Reading a nanobody interface through its variants

The starting design is a nanobody modelled against a stress-response A/B barrel domain-containing protein from Sphingomonas, where it sits across a helix and the neighbouring strand.

Target sequence: MPPRRRWRRFEMSTAQLYHVVVYRLADGLNPEKCAQMEALFARCRDEIPEILDIEFGHNVSVSRFARGWEYGAVMTMAGPAERDRFLTHPTHLQLSAAAADGFYREVVVFDLPIAGTDAGETA

Starting nanobody: QVQLVESGGGMVQPGGSLRLSCAASGFTFNLYAMSWVRRAPGKGPEWVSTITSYGDDTSYAESVEGRFTISRDNAKNTLYLQMNSLKPEDTALYYCAKAVKRNGRMVPDYWGQGTQVTVSS

Every structure and binding change here is computed by a predictive model rather than measured. Residues are numbered sequentially along each chain, without an antibody numbering scheme.

In CDR1, the first binding loop, the binder's Leu31 rests on the target's helix. In CDR2, Thr52 and Ser53 meet target Asp46, while Tyr54 and Asp56 meet target Arg43. In CDR3, Lys101 reaches the end of the helix, and Asn103 and Gly104 pair with the backbone of target Leu52. Each variant alters the baseline, the best nanobody so far.

What happens when Leu31Phe in CDR1 is combined with Lys101Glu in CDR3?

Prediction: The variant scores far below the baseline. Leu31 originally packs against target Glu38, Ala39 and Ala42, and Lys101 hydrogen-bonds to the backbone of target Arg45, Ile48 and Ile51. The variant cannot be placed reliably, and the effects of the two swaps cannot be separated.

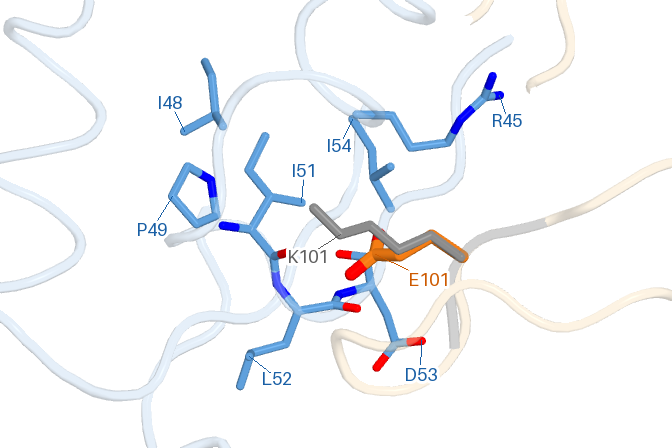
Lys101Glu is overlaid on the earlier pose, with the old side chain gray, the new one orange, and target residues including Arg45, Ile48 and Ile51 blue. Throughout, dashed lines are the polar contacts of just the one model drawn; the text goes by what most predictions agree on, which may be fewer bonds.

How does Lys101Trp fare on its own?

Prediction: It is predicted to bind far worse, and no dependable pose emerges. Lysine's slender, charged tip can donate hydrogen bonds to several backbone oxygens at once, which a bulky indole probably cannot imitate.

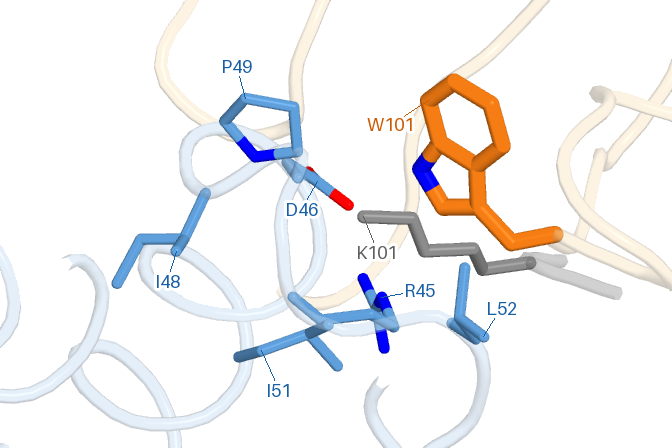
Lys101Trp is overlaid near target Arg45, Ile48 and Ile51.

What about pairing Leu31Lys with Lys101Arg?

Prediction: Together they are predicted to diminish binding sharply, leaving the pose uncertain. Arginine keeps the charge at binder position 101 but reshapes the tip, while lysine brings charge to Leu31's packing site. Either or both could be responsible.

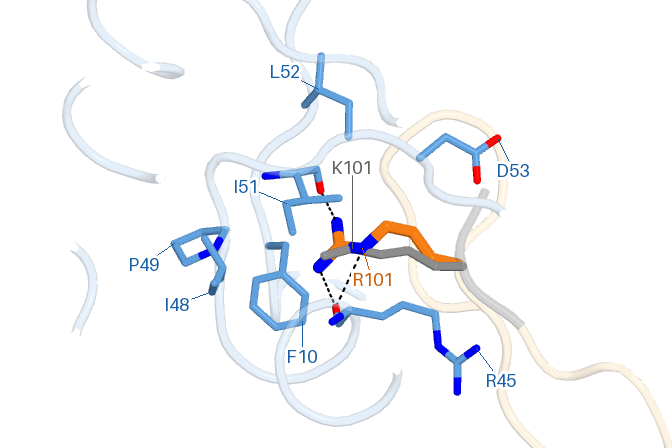
Lys101Arg appears with target Arg45, Ile48 and Ile51.

What does Asp57Ile do in CDR2?

Prediction: This swap is predicted to boost binding greatly, and it enters the baseline. The aspartate has no steady partner, whereas isoleucine packs against target Glu47. The gain plausibly comes from adding contact while removing negative charge near an acidic stretch of helix.

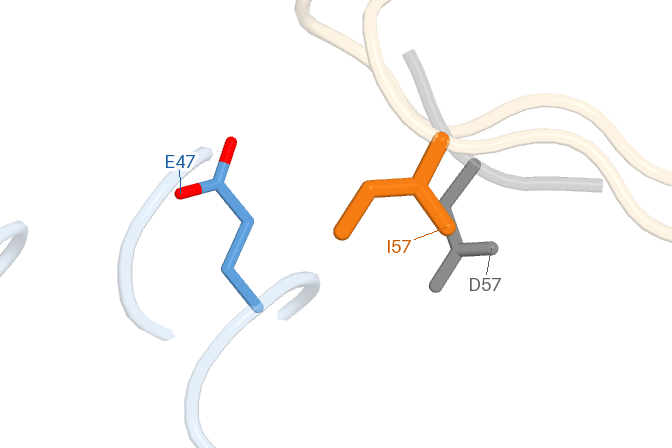
Asp57Ile is shown beside target Glu47.

How does Tyr54Gln, in the same loop, compare?

Prediction: It scores below the baseline, so tyrosine stays. The ring lies against target Arg43, while glutamine only grazes target Ala39. An aromatic face probably gives the arginine a broader surface to rest on.

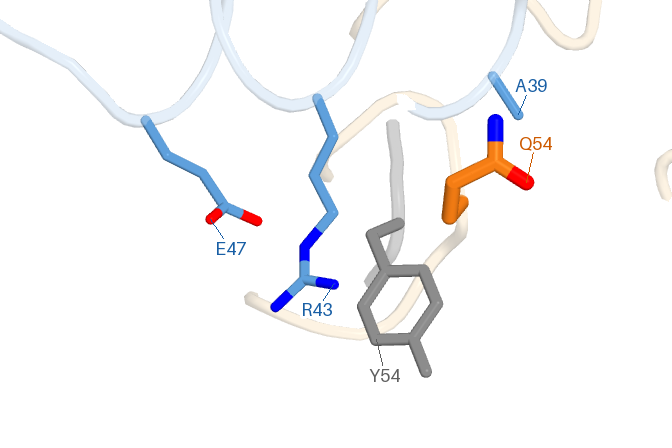
Tyr54Gln appears with target Ala39, Arg43 and Glu47.

What follows from Lys101Ala in CDR3?

Prediction: The variant is predicted to bind far worse and has no trustworthy placement. Alanine's methyl group cannot make lysine's hydrogen bonds to the target backbone, suggesting that losing them is costly even without added bulk.

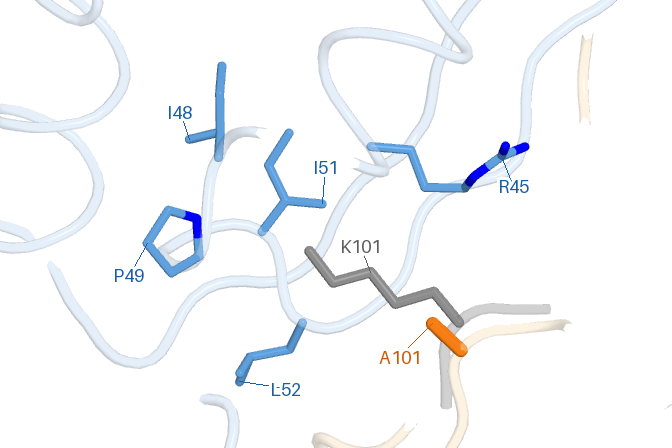
Lys101Ala is overlaid near target Arg45, Ile48 and Ile51.

What do Arg105Glu and Pro108Leu do together in CDR3?

Prediction: The pair scores about level with the baseline and is not kept. Binder position 105 trades packing on target Phe10 for contact with target Arg8 and Met12, including a salt bridge to that arginine. Position 108 loses its contact with target Pro2. These changes may cancel, or may each matter little.

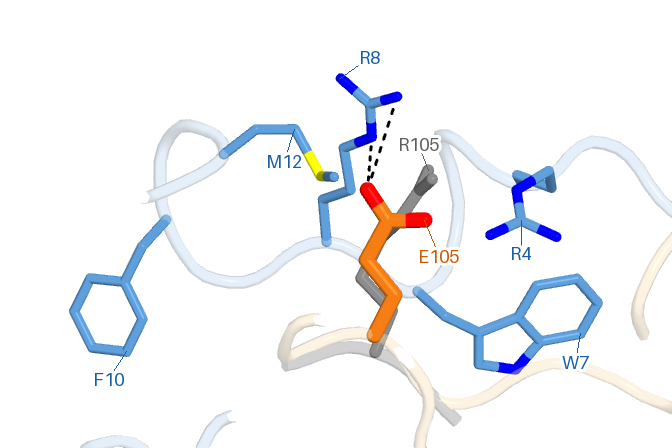
Arg105Glu is shown with target Arg8, Phe10 and Met12.

Where does Lys101Ile land?

Prediction: It scores far below the baseline, with no convincing pose. Isoleucine offers hydrocarbon, as lysine's stem does against target Arg45, but lacks the ammonium group. Nonpolar contact alone appears insufficient here.

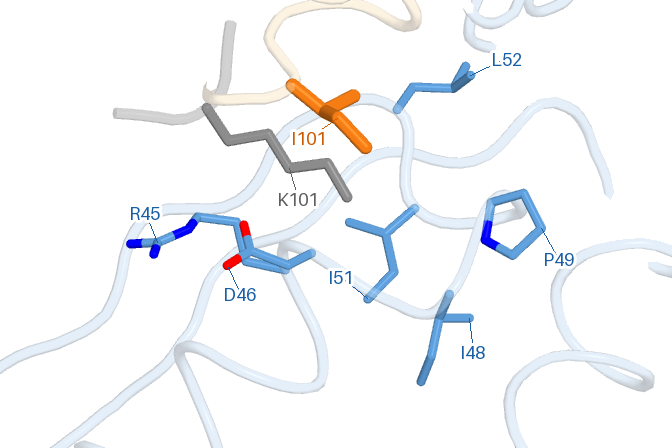
Lys101Ile appears among target Arg45, Ile48 and Ile51.

What is the effect of Asp56Leu in CDR2?

Prediction: The variant is predicted to bind better and becomes the baseline. Aspartate forms a salt bridge with target Arg43 but also sits near the negative charge of target Glu47. Leucine gives up the bridge and packs against that glutamate. Relief from repulsion, together with the new packing, seems to outweigh the loss.

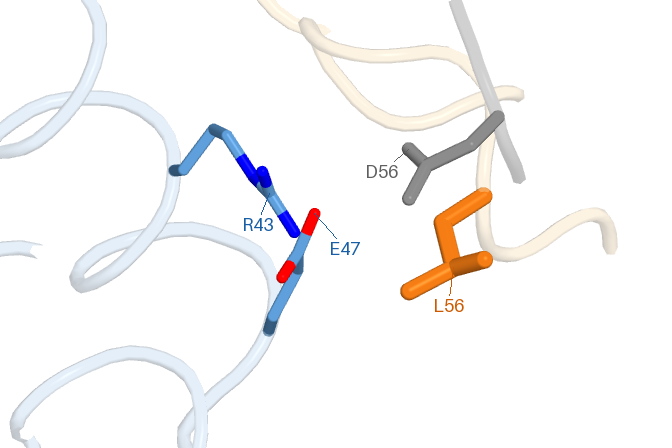
Asp56Leu is shown with target Arg43 and Glu47.

How does CDR3 respond to Gly104Ala?

Prediction: The swap is predicted to diminish binding and is dropped. Alanine retains the backbone hydrogen bond to target Leu52 and adds packing there, while binder Met106 gains contact with target Asp46. These contacts do not explain the decline.

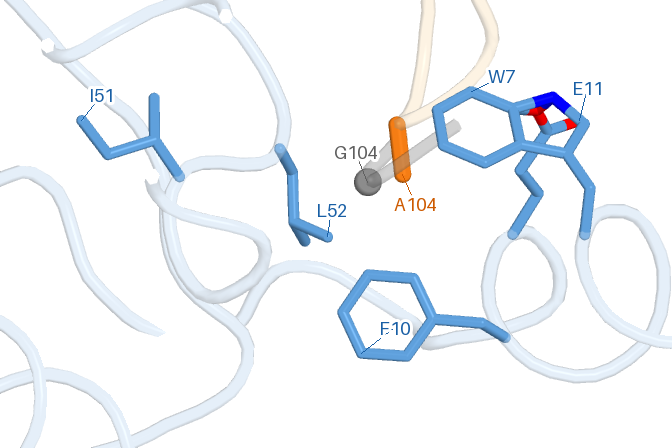
Gly104Ala appears near target Ile51 and Leu52.

What about Gly104Trp?

Prediction: This variant scores far below the baseline and cannot be positioned with confidence. Glycine lies backbone to backbone with target Leu52, a close approach that may leave little room for a large ring system.

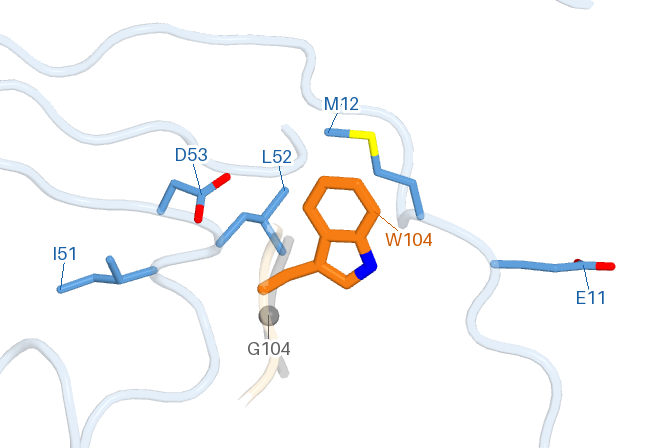
Gly104Trp is shown with target Met12, Ile51 and Leu52.

And how does Gly104Asn fare?

Prediction: It is predicted to bind far worse, again without a reliable pose. The original bond to target Leu52 uses only backbone atoms, so a polar side chain may add little while disturbing a loop shape that glycine permits.

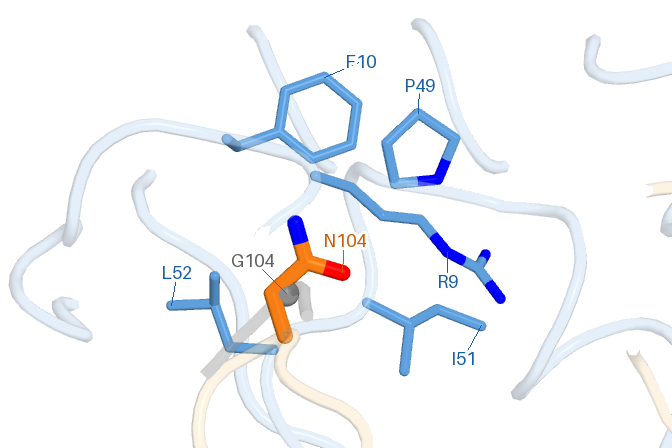
Gly104Asn appears with target Pro49, Ile51 and Leu52.

What comes of Ser53Ile in CDR2?

Prediction: It scores far below the baseline, and its placement is unresolved. Serine hydrogen-bonds to target Asp46 through both backbone and side chain. Isoleucine removes the hydroxyl, and its branching may crowd the backbone bond too.

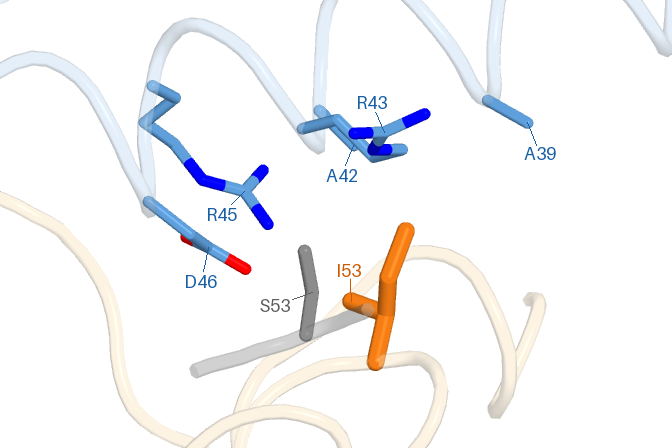
Ser53Ile is shown near target Ala42, Arg43 and Asp46.

How does Leu31Tyr play out in CDR1?

Prediction: The swap is predicted to diminish binding greatly, with no credible pose. Leucine fits against target Glu38, Ala39 and Ala42 while its backbone bonds to target Arg45. Tyrosine may be too long and rigid for that fit.

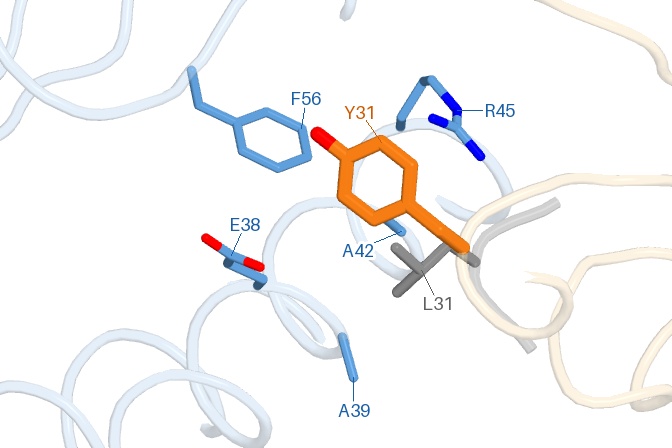
Leu31Tyr appears beside target Glu38, Ala39 and Ala42.

What does Leu56Tyr do in CDR2?

Prediction: The variant scores far below the baseline. Leucine touches target Glu47, and tyrosine reaches target Arg43 as well. The nanobody shifts, and its Tyr54 gains contact with target Ala39. The extra contacts do not account for the loss, though the ring may force a less favorable seating.

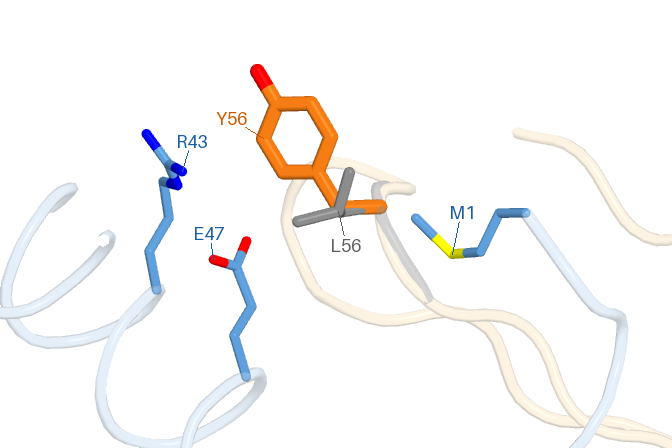
Leu56Tyr is shown with target Arg43 and Glu47, the old binder overlaid on the new pose.

What happens when Tyr32Thr in CDR1 accompanies Leu56Asn in CDR2?

Prediction: The pair is predicted to boost binding, and both swaps join the baseline. Asparagine replaces leucine's packing on target Glu47 with a hydrogen bond, as suits a neutral amide beside a carboxylate. At binder position 32, tyrosine skims target Arg45 and Asp46, and threonine skims only the arginine. The new bond is a plausible contributor, but neither swap is tested alone.

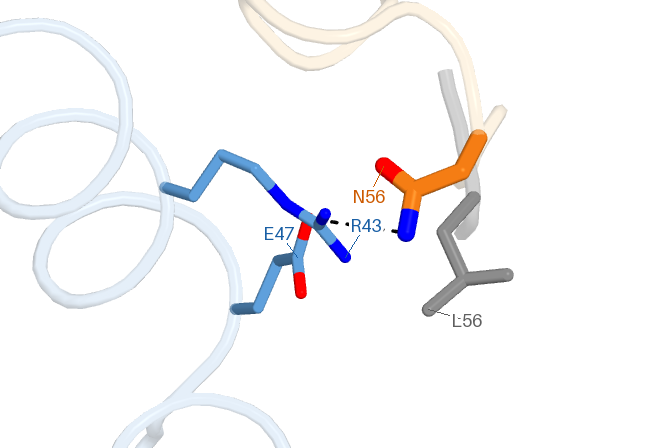
Leu56Asn appears with target Arg43 and Glu47.

How does Gly104Tyr in CDR3 compare?

Prediction: It is predicted to bind far worse. The backbone bond to target Leu52 survives and the ring packs against target Met12, Pro49 and Leu52, but the nanobody moves. Every replacement tried here does worse, suggesting that glycine's small size or flexibility matters more than added packing.

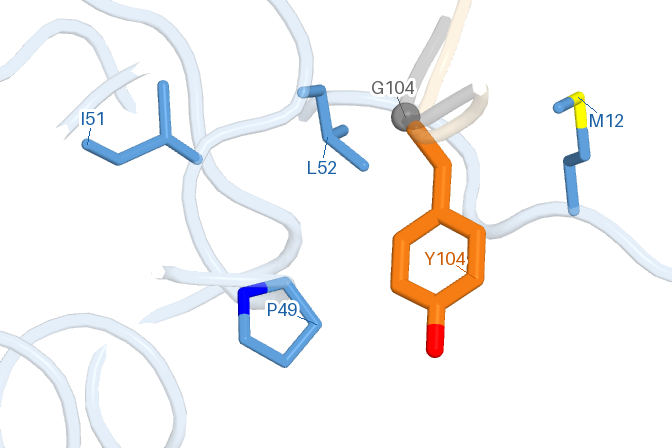
Gly104Tyr is shown among target Met12, Pro49 and Leu52.

What is the effect of Ala33Ile in CDR1?

Prediction: It scores about the same as the baseline, so alanine stays. Faint contact with target Arg45 and Asp46 becomes firmer packing on the aspartate, with a shift in pose and no evident net benefit.

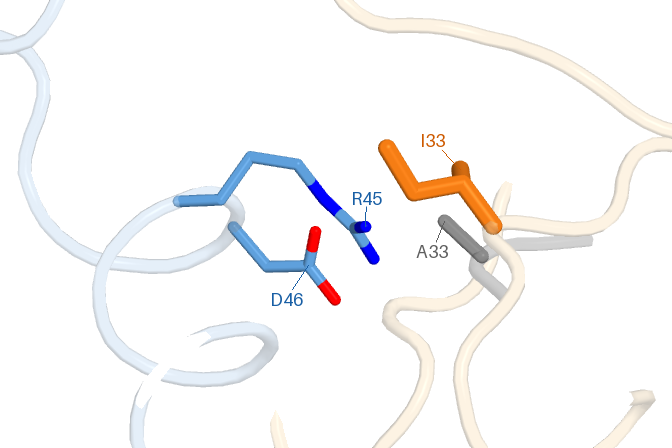
Ala33Ile appears beside target Arg45 and Asp46.

The best design overall carries Tyr32Thr, Asp56Asn and Asp57Ile relative to the start. It scores far above the starting nanobody, and its interface is predicted with moderate confidence.

Final nanobody: QVQLVESGGGMVQPGGSLRLSCAASGFTFNLTAMSWVRRAPGKGPEWVSTITSYGNITSYAESVEGRFTISRDNAKNTLYLQMNSLKPEDTALYYCAKAVKRNGRMVPDYWGQGTQVTVSS

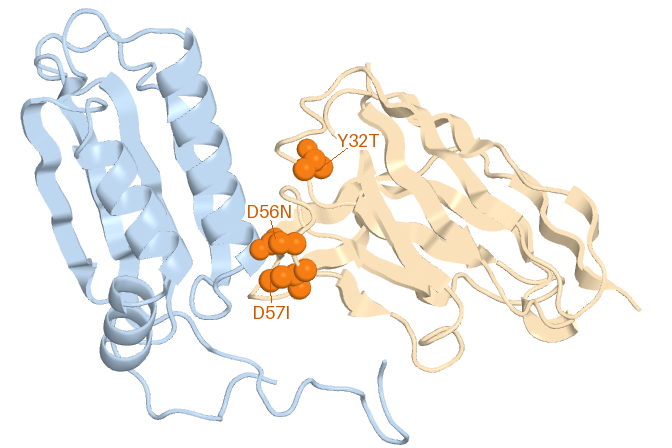
The whole final complex shows the target in pale blue, the binder in pale orange, and side chains that differ from the start as orange spheres.

Along the target's helix, the predictions favor leucine at binder position 31 against target Glu38, Ala39 and Ala42, a small hydroxyl side chain at 53 for target Asp46, and an aromatic ring at 54 for target Arg43. Near target Glu47 they prefer uncharged residues: isoleucine at binder position 57, and leucine or asparagine at 56, the latter tested only alongside binder Thr32.

Beyond the helix, they favor binder Lys101 for the backbone of target Arg45, Ile48 and Ile51, and glycine at binder position 104, which joins Asn103 in pairing with target Leu52. They argue against replacing that lysine or glycine, placing tyrosine at binder position 31 or 56, or leaving aspartate at 56 or 57. Extra contacts alone do not ensure better predicted binding.